A nanobody against a FeoA-like domain

An arginine on a loop of the target met the starting nanobody through charge, hydrogen bonding and packing alike. Beside it lay a helical patch and a stretch of strands, each mixing hydrophobic side chains with an arginine of its own. The target was a ferrous iron transporter FeoA-like domain-containing protein. All structures and outcomes here came from comparing computed models of the complex, and none was measured.

Target sequence: MSFSGSALPVDTPVQLPTASTNASEQEFVELRLAEVPLRQTVELVRIDLPPEQAEPLLERGVLPGCRICPVRSSPSGDPIISIDGSLLAFRKETAACLCVRLITQLRDAG

Starting nanobody: ELQLVESGGGLVQAGGSLTVSCAASGDTSNIAGMGWSRQAPGKERELVAEIDTDDAVEYADTVKGRFTISRDNAKNTLYLQMNSLKPEDTAMYYCAAWIDLDLLFELHWGQGTQVTVSG

The two are predicted to dock like this:
């Protein structure tokens, strides 16, 4: 079904029937990556860093929409993150700048 | 370019001891931590021990009390002293280094050294 001319944006979040339009953003329970329990997979929403500082992360595939899973901590307490099967360690301060959301059951974006 | 070269692997009898070494060369100034992982045939690579620049250490539960990680910063060399070896310690042992890239650390691996413990 083609549904054009609606008020839905291009990268439309699902219009959820609960606290729908205003709640769609409230369903974005923003967590900082530093708050995510081990072995909990989340989706990166945005990087709250100036673009110049974010560039090394982007170069390593740390992009909005990617899936991130904290798998352990370094001896210094820096989180070690699985991202697309690769391991990176983030400073705790960097992890605090990575805004993530829990992965819920998503409809096919097909 | 950072290079990690392991050595010291070999065949040892159960209950014996062995030390493996990892020499780091090249661009070593940004190493924030080093460690050892191992991979037995048909198994996934698992963490054995890690040490950071403040000498904070972490060990896998399966090796605590038997293995000791240490380093010699003057030689850029990491060591793993393995005591009371068991056949289940048989694996390829890989050195790893975390390279500080300011906001994140990138993991670099060596080629590994084989440790075989005969029962």
């Amino acid at each position: 079904m083609s549904f054009s001319g609606s008020a839905l944006p291009v990268d439309t979040p699902v219009q959820l029937p609960t606290a729908s339009t205003n709640a769609s953003e409230q369903e974005f329970v923003e967590l900082r990556l530093a708050e995510v329990p081990l072995r909990q997979t989340v989706e990166l929403v945005r990087i709250d860093l100036p673009p110049e500082q974010a560039e090394p992360l982007l170069e390593r595939g740390v992009l909005p929409g990617c899936r991130i899973c904290p798998v352990r901590s370094s001896p210094s307490g820096d989180p070690i993150i699985s991202i697309d099967g690769s391991l990176l360690a983030f400073r705790k301060e960097t992890a605090a700048c990575l805004c993530v959301r829990l992965i819920t059951q998503l409809r096919d974006a097909g | 370019e950072l290079q990690l070269v392991e050595s010291g692997g070999g065949l040892v009898q159960a209950g014996g001891s062995l030390t493996v070494s990892c020499a780091a060369s090249g661009d070593t100034s940004n190493i924030a931590g080093m460690g050892w992982s191992r991979q037995a045939p048909g198994k996934e690579r698992e963490l054995v021990a890690e040490i950071d620049t403040d000498d904070a250490v972490e060990y896998a539960d399966t090796v605590k009390g038997r293995f000791t990680i240490s380093r010699d910063n003057a030689k850029n060399t990491l060591y793993l002293q393995m005591n009371s070896l068991k056949p289940e310690d048989t694996a390829m042992y890989y050195c790893a280094a975390w390279i500080d890239l300011d906001l994140l650390f990138e993991l670099h691996w060596g080629q590994g050294t084989q440790v075989t413990v005969s029962g």

Numbering ran sequentially along each chain, without an antibody scheme. The binder's CDR3 supplied most of the starting interface, from Trp98 to Leu107, while Glu50 in CDR2 and Leu47 in the framework met the target's Arg72.

The first mutant combined E50Y, D100Y and F105H, and it underperformed the starting design in silico. The binder's Glu50 and Asp100 had formed salt bridges with the target's Arg72 and Arg91, respectively, and its Phe105 had rested against Asp78, Ala89 and Arg91. The mutant could not be placed reliably, and no single change could be blamed.

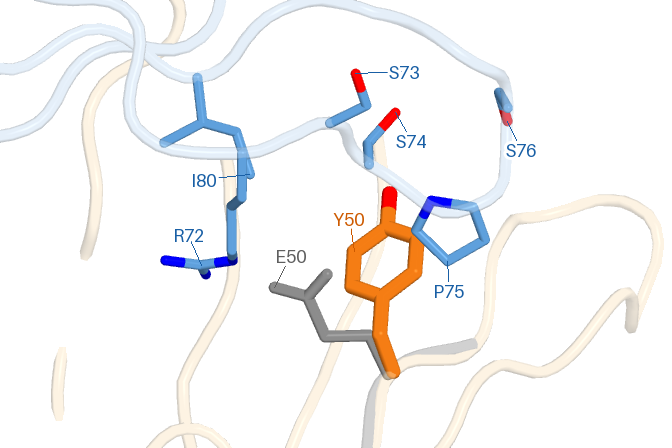
E50Y laid onto the earlier pose, with the old side chain gray, the new one orange and target residues, including Arg72, Ser74 and Pro75, blue. Each close-up shows one of several predicted models, with close polar atoms joined by dashes; a bond that most other predictions lack is treated as absent in the text.

A56N, in CDR2, left predicted binding about the same. Alanine had only grazed the target's Pro75, and asparagine found no lasting partner, which suggested a position at the rim of the interface. The starting design was kept.

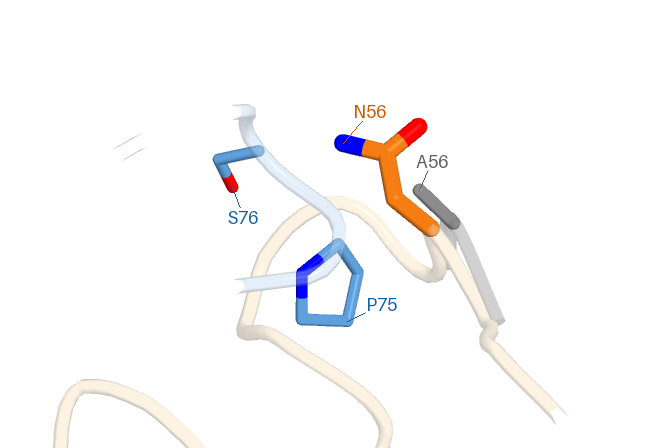
A56N beside the target's Pro75 and Ser76.

With L103D, in CDR3, predicted affinity decreased. Leucine had lain against the target's Gln53, Leu57 and Thr94, with a backbone hydrogen bond to Thr94. The aspartate mutant had no dependable pose, but a short, charged side chain was probably a poor substitute on this partly hydrophobic surface.

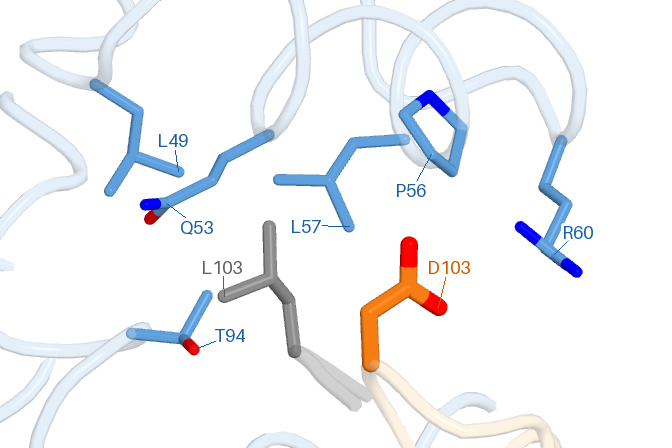
L103D among the target's Gln53, Pro56, Leu57 and Thr94.

A56N, D102G and L104F together were favored by the calculation, and this mutant became the best design so far. In CDR3, Leu104 had touched the target's Leu57, Arg60 and Phe90, and phenylalanine kept these neighbors while also reaching Pro56 and Leu88. Gly102 preserved the backbone hydrogen bond to the target's Arg91, Asn56 merely brushed Pro75, and the binder's Leu103 lost touch with Leu57. The larger ring may have filled the space between helix and strand better, and glycine may have eased the loop's turn, but their contributions could not be separated.

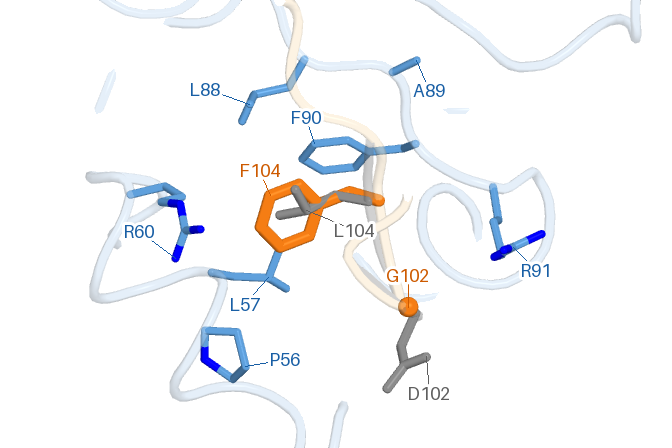
L104F and D102G with the target's Pro56, Leu57, Arg60, Leu88, Phe90 and Arg91.

Made on that new background, N56V was expected to give a weaker binder. Valine gave up asparagine's faint contact with the target's Pro75. Elsewhere, the binder's Glu50 lost its salt bridge to Arg72, and its Trp98 came away from Leu87. A branched side chain at the rim may have shifted how the nanobody sat, and Asn56 stayed.

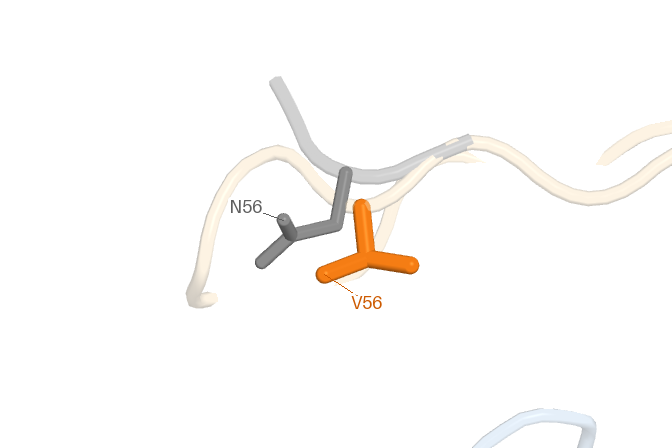
N56V with the old binder laid onto the new pose and no target residue near enough to draw.

Predicted binding was far weaker for the combination of E50H, D100R and F104L. It removed the acids facing the target's Arg72 and Arg91 and returned position 104 to the smaller leucine. No reliable pose emerged. Repulsion between the new Arg100 and the target's Arg91 was plausible, although any of the changes could have contributed.

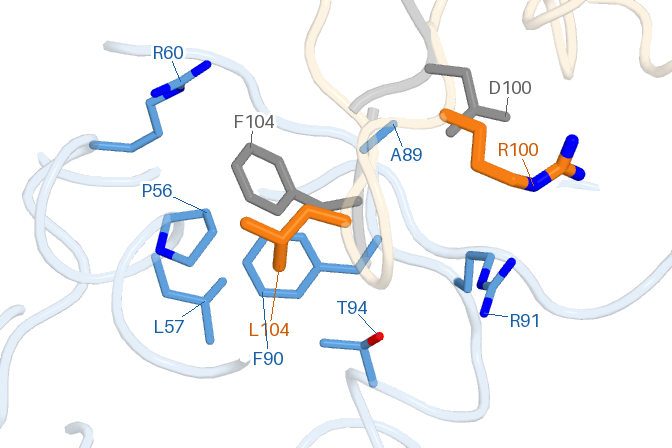
F104L and D100R near the target's Leu57, Arg60, Phe90 and Arg91.

E50Y on its own was strongly disfavored by the calculation. Glutamate had paired with the target's Arg72 and leaned on Pro75, whereas the tyrosine mutant found no settled position. Here the loss could be traced to one residue, and the likely reason was that a bulky neutral ring could not replace the charge pair.

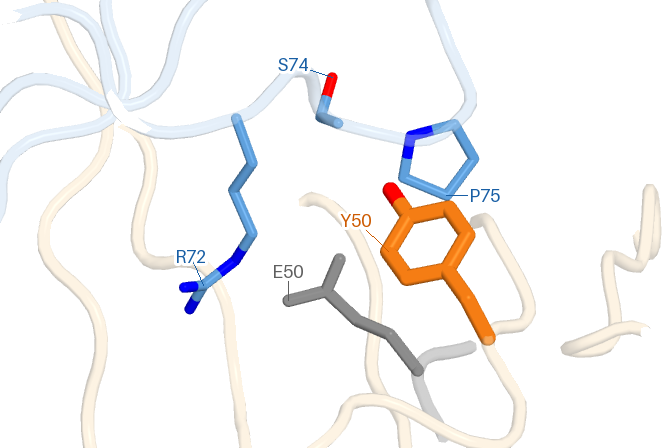
E50Y facing the target's Arg72, Ser74 and Pro75.

F105I, in CDR3, sharply decreased predicted affinity. Phe105 had packed against the target's Ala89 and Arg91 while its backbone hydrogen-bonded to that of Ala89. With isoleucine, the arrangement of the complex became uncertain. Hydrophobicity alone seemed insufficient, perhaps because a flat ring can lie along an arginine in a way that a branched chain cannot.

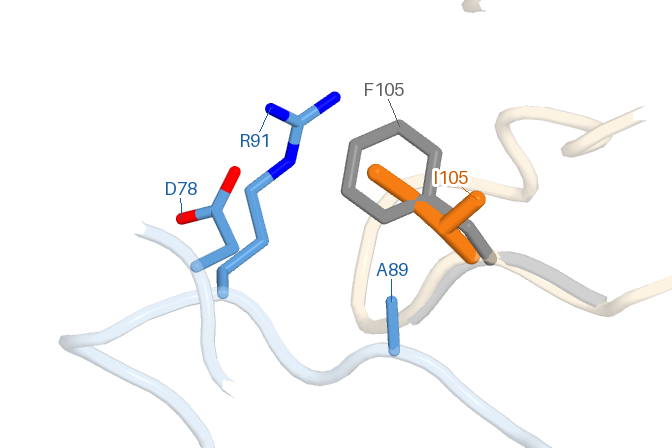
F105I with the target's Asp78, Ala89 and Arg91.

The L103R mutant underperformed the best design so far in silico. Like leucine, arginine touched the target's Gln53 and kept the backbone hydrogen bond to Thr94, and it even added a hydrogen bond to Gln53. However, the backbone-to-backbone bond that Leu103 made with the target's Arg91 in this background was gone. The new polar contact apparently did not repay that loss.

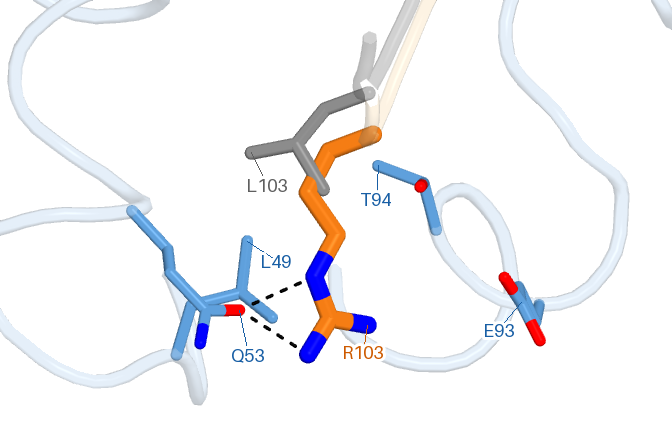
L103R near the target's Leu49, Gln53, Glu93 and Thr94.

L107Y was expected to make a much weaker binder. Leu107, late in CDR3, had sat against the target's Leu87, and their backbones had shared a hydrogen bond, as neighboring strands do. The mutant yielded no trustworthy pose. Tyrosine's longer, more polar side chain may have been hard to fit without breaking that pairing.

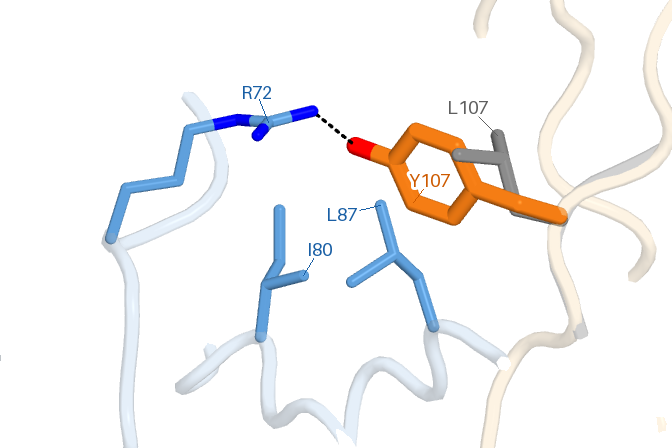
L107Y with the target's Arg72, Ile80 and Leu87.

A mutant carrying W98D, D100Q and F104I underperformed by a wide margin in silico. Trp98 had covered the target's Ile80, Leu87, Leu88 and Ala89, Asp100 had paired with Arg91, and Phe104 had spanned helix and strand. Aromatic bulk and a charge pair thus left CDR3 at once. No convincing complex was predicted, and the cost of each change remained unknown.

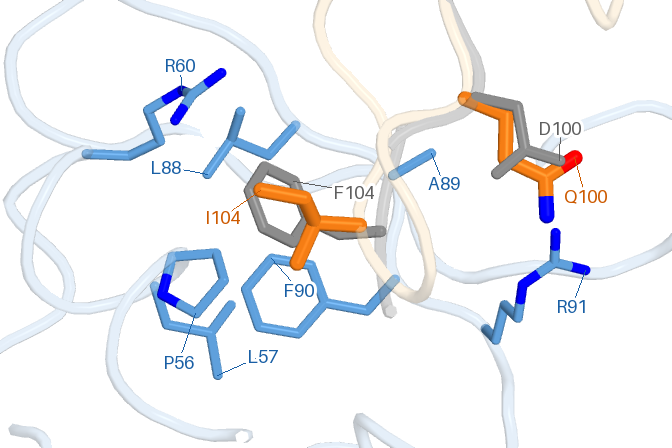
F104I and D100Q laid onto the earlier pose, near the target's Leu57, Arg60, Phe90 and Arg91.

Predicted affinity fell steeply with E50I. Isoleucine could in principle have replaced glutamate's packing against the target's Pro75, but it offered no charge to Arg72, and the mutant could not be positioned with confidence. An aliphatic replacement had now fared like an aromatic one, which pointed to the missing carboxylate as the shared problem.

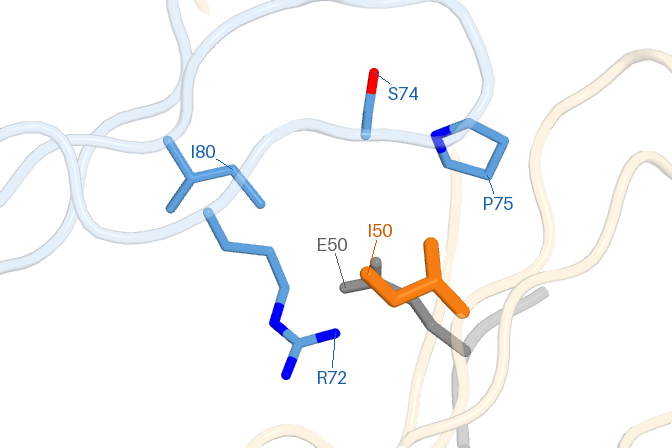
E50I beside the target's Arg72, Ser74, Pro75 and Ile80.

The calculation disfavored G102V. Glycine and valine both made the backbone hydrogen bond to the target's Arg91, so the contacts did not explain the difference. One possibility was strain in CDR3, since valine allows a much narrower range of backbone angles.

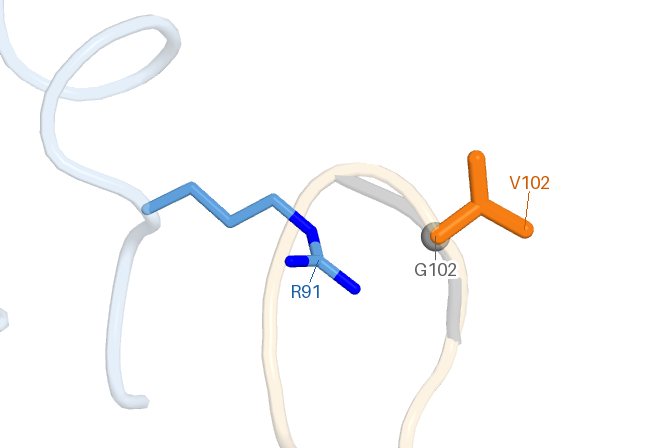
G102V next to the target's Arg91.

W98Q made predicted binding much weaker. The tryptophan had spread across the target's Ile80, Leu87, Leu88 and Ala89, and without it no clear binding mode remained. Glutamine was probably too small and too polar to cover this hydrophobic face of the strands.

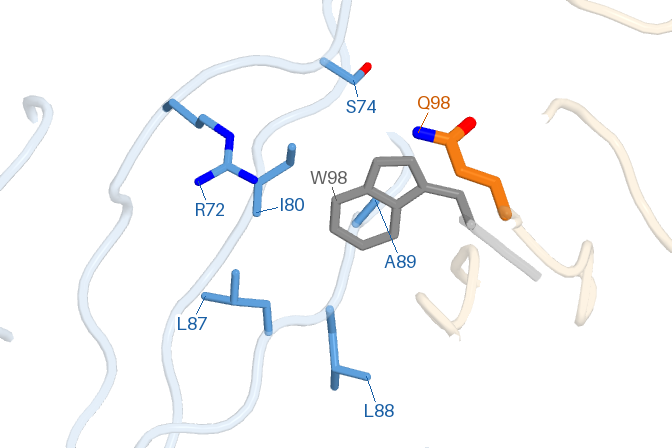
W98Q with the target's Ile80, Leu87, Leu88 and Ala89.

L103W lowered predicted affinity. Tryptophan retained the contact with the target's Gln53 and the backbone bond to Thr94, and it reached Pro56 as well. Like arginine, though, it lost the backbone pairing with the target's Arg91. Both results suggested that a large side chain here gained its contacts by pulling the main chain out of place.

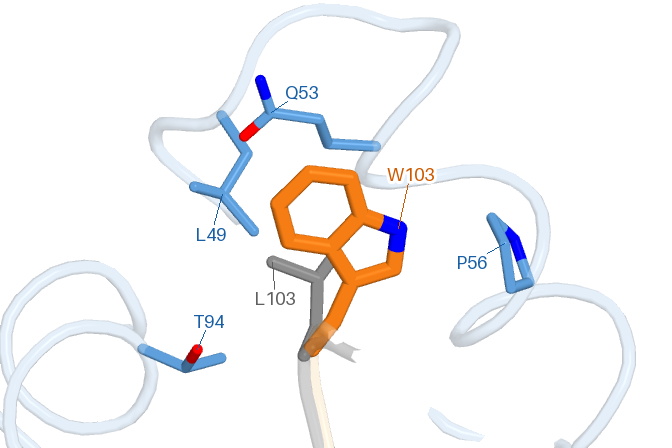
L103W among the target's Leu49, Gln53, Pro56 and Thr94.

E106V outperformed the best design so far in silico and was carried forward. This CDR3 glutamate had formed a salt bridge with the target's Arg60 and touched Leu88, whereas valine simply packed against both. An exposed salt bridge can return little for the water it displaces, and an arginine also offers a nonpolar stem. Valine may have suited that surface, or favored an extended backbone between the binder's Phe105 and Leu107.

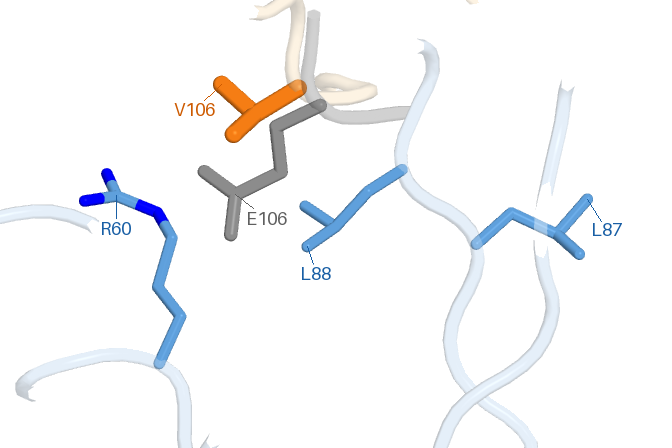
E106V with the target's Arg60, Leu87 and Leu88.

With G33W, in CDR1, predicted affinity increased, and this change was kept too. Glycine had made no consistent contact, while tryptophan reached the target's Ser74, Pro75, Ile80 and Ala89. The binder's Asp52 gained a hydrogen bond to Ser76 and its Phe105 gained packing against Asp78 and Phe90, although Val106 slipped away from Leu88. The ring appeared to fill vacant space beside the surface that Trp98 already covered.

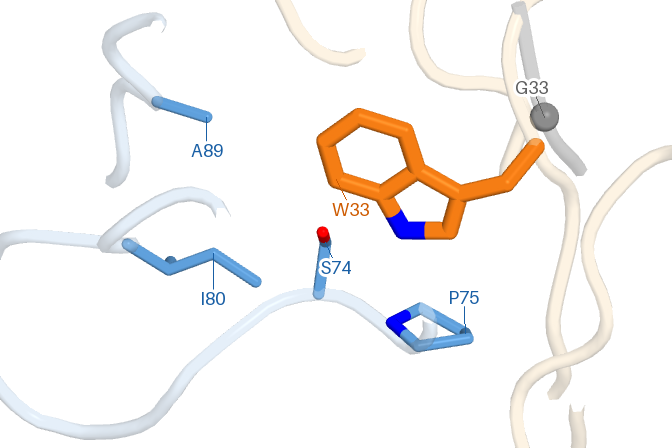
G33W against the target's Ser74, Pro75, Ile80 and Ala89.

E50Y, now in the design containing Trp33 and Val106, was disfavored by the calculation. This time a pose held, with tyrosine still touching the target's Pro75 but the salt bridge to Arg72 gone. The binder's Asp52 also lost its bond to Ser76, and its Asn56 and Glu58 left Pro75. The improved interface may have cushioned the change, but glutamate still seemed to help seat the rest of CDR2.

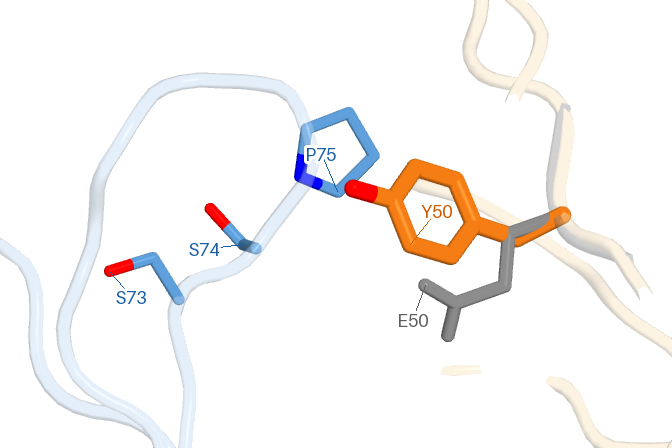
E50Y with the old binder laid onto the new pose, near the target's Ser73, Ser74 and Pro75.

The best design overall carried G33W, A56N, D102G, L104F and E106V. It was expected to be a far stronger binder than the starting nanobody, and its interface was predicted with confidence.

Final sequence: ELQLVESGGGLVQAGGSLTVSCAASGDTSNIAWMGWSRQAPGKERELVAEIDTDDNVEYADTVKGRFTISRDNAKNTLYLQMNSLKPEDTAMYYCAAWIDLGLFFVLHWGQGTQVTVSG

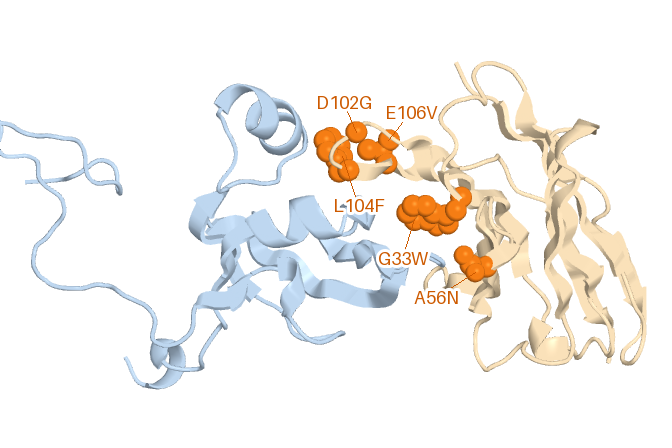
The whole final complex, with the target pale blue, the binder pale orange and side chains that differ from the start as orange spheres.

Taken together, the predictions favored a binder that covered this target's hydrophobic surfaces with aromatic rings. Trp33 and Trp98 lay over the strands around the target's Ile80 and Ala89, and Phe105 lay against Ala89 and Arg91. Phe104 bridged the helix and Phe90, although its benefit was seen only alongside other changes. Among the charges, the calculation consistently preferred Glu50 opposite the target's Arg72. The binder's Asp100 remained paired with Arg91 but was never changed alone, and opposite Arg60, valine at position 106 was preferred to glutamate.

The predictions also favored side chains compatible with the backbone contacts of CDR3, namely glycine at 102 and leucine at 103 and 107. They argued against removing the acid at 50, replacing the rings at 98 or 105, putting a charged or very large residue at 103, and using tyrosine at 107 or valine at 56 or 102.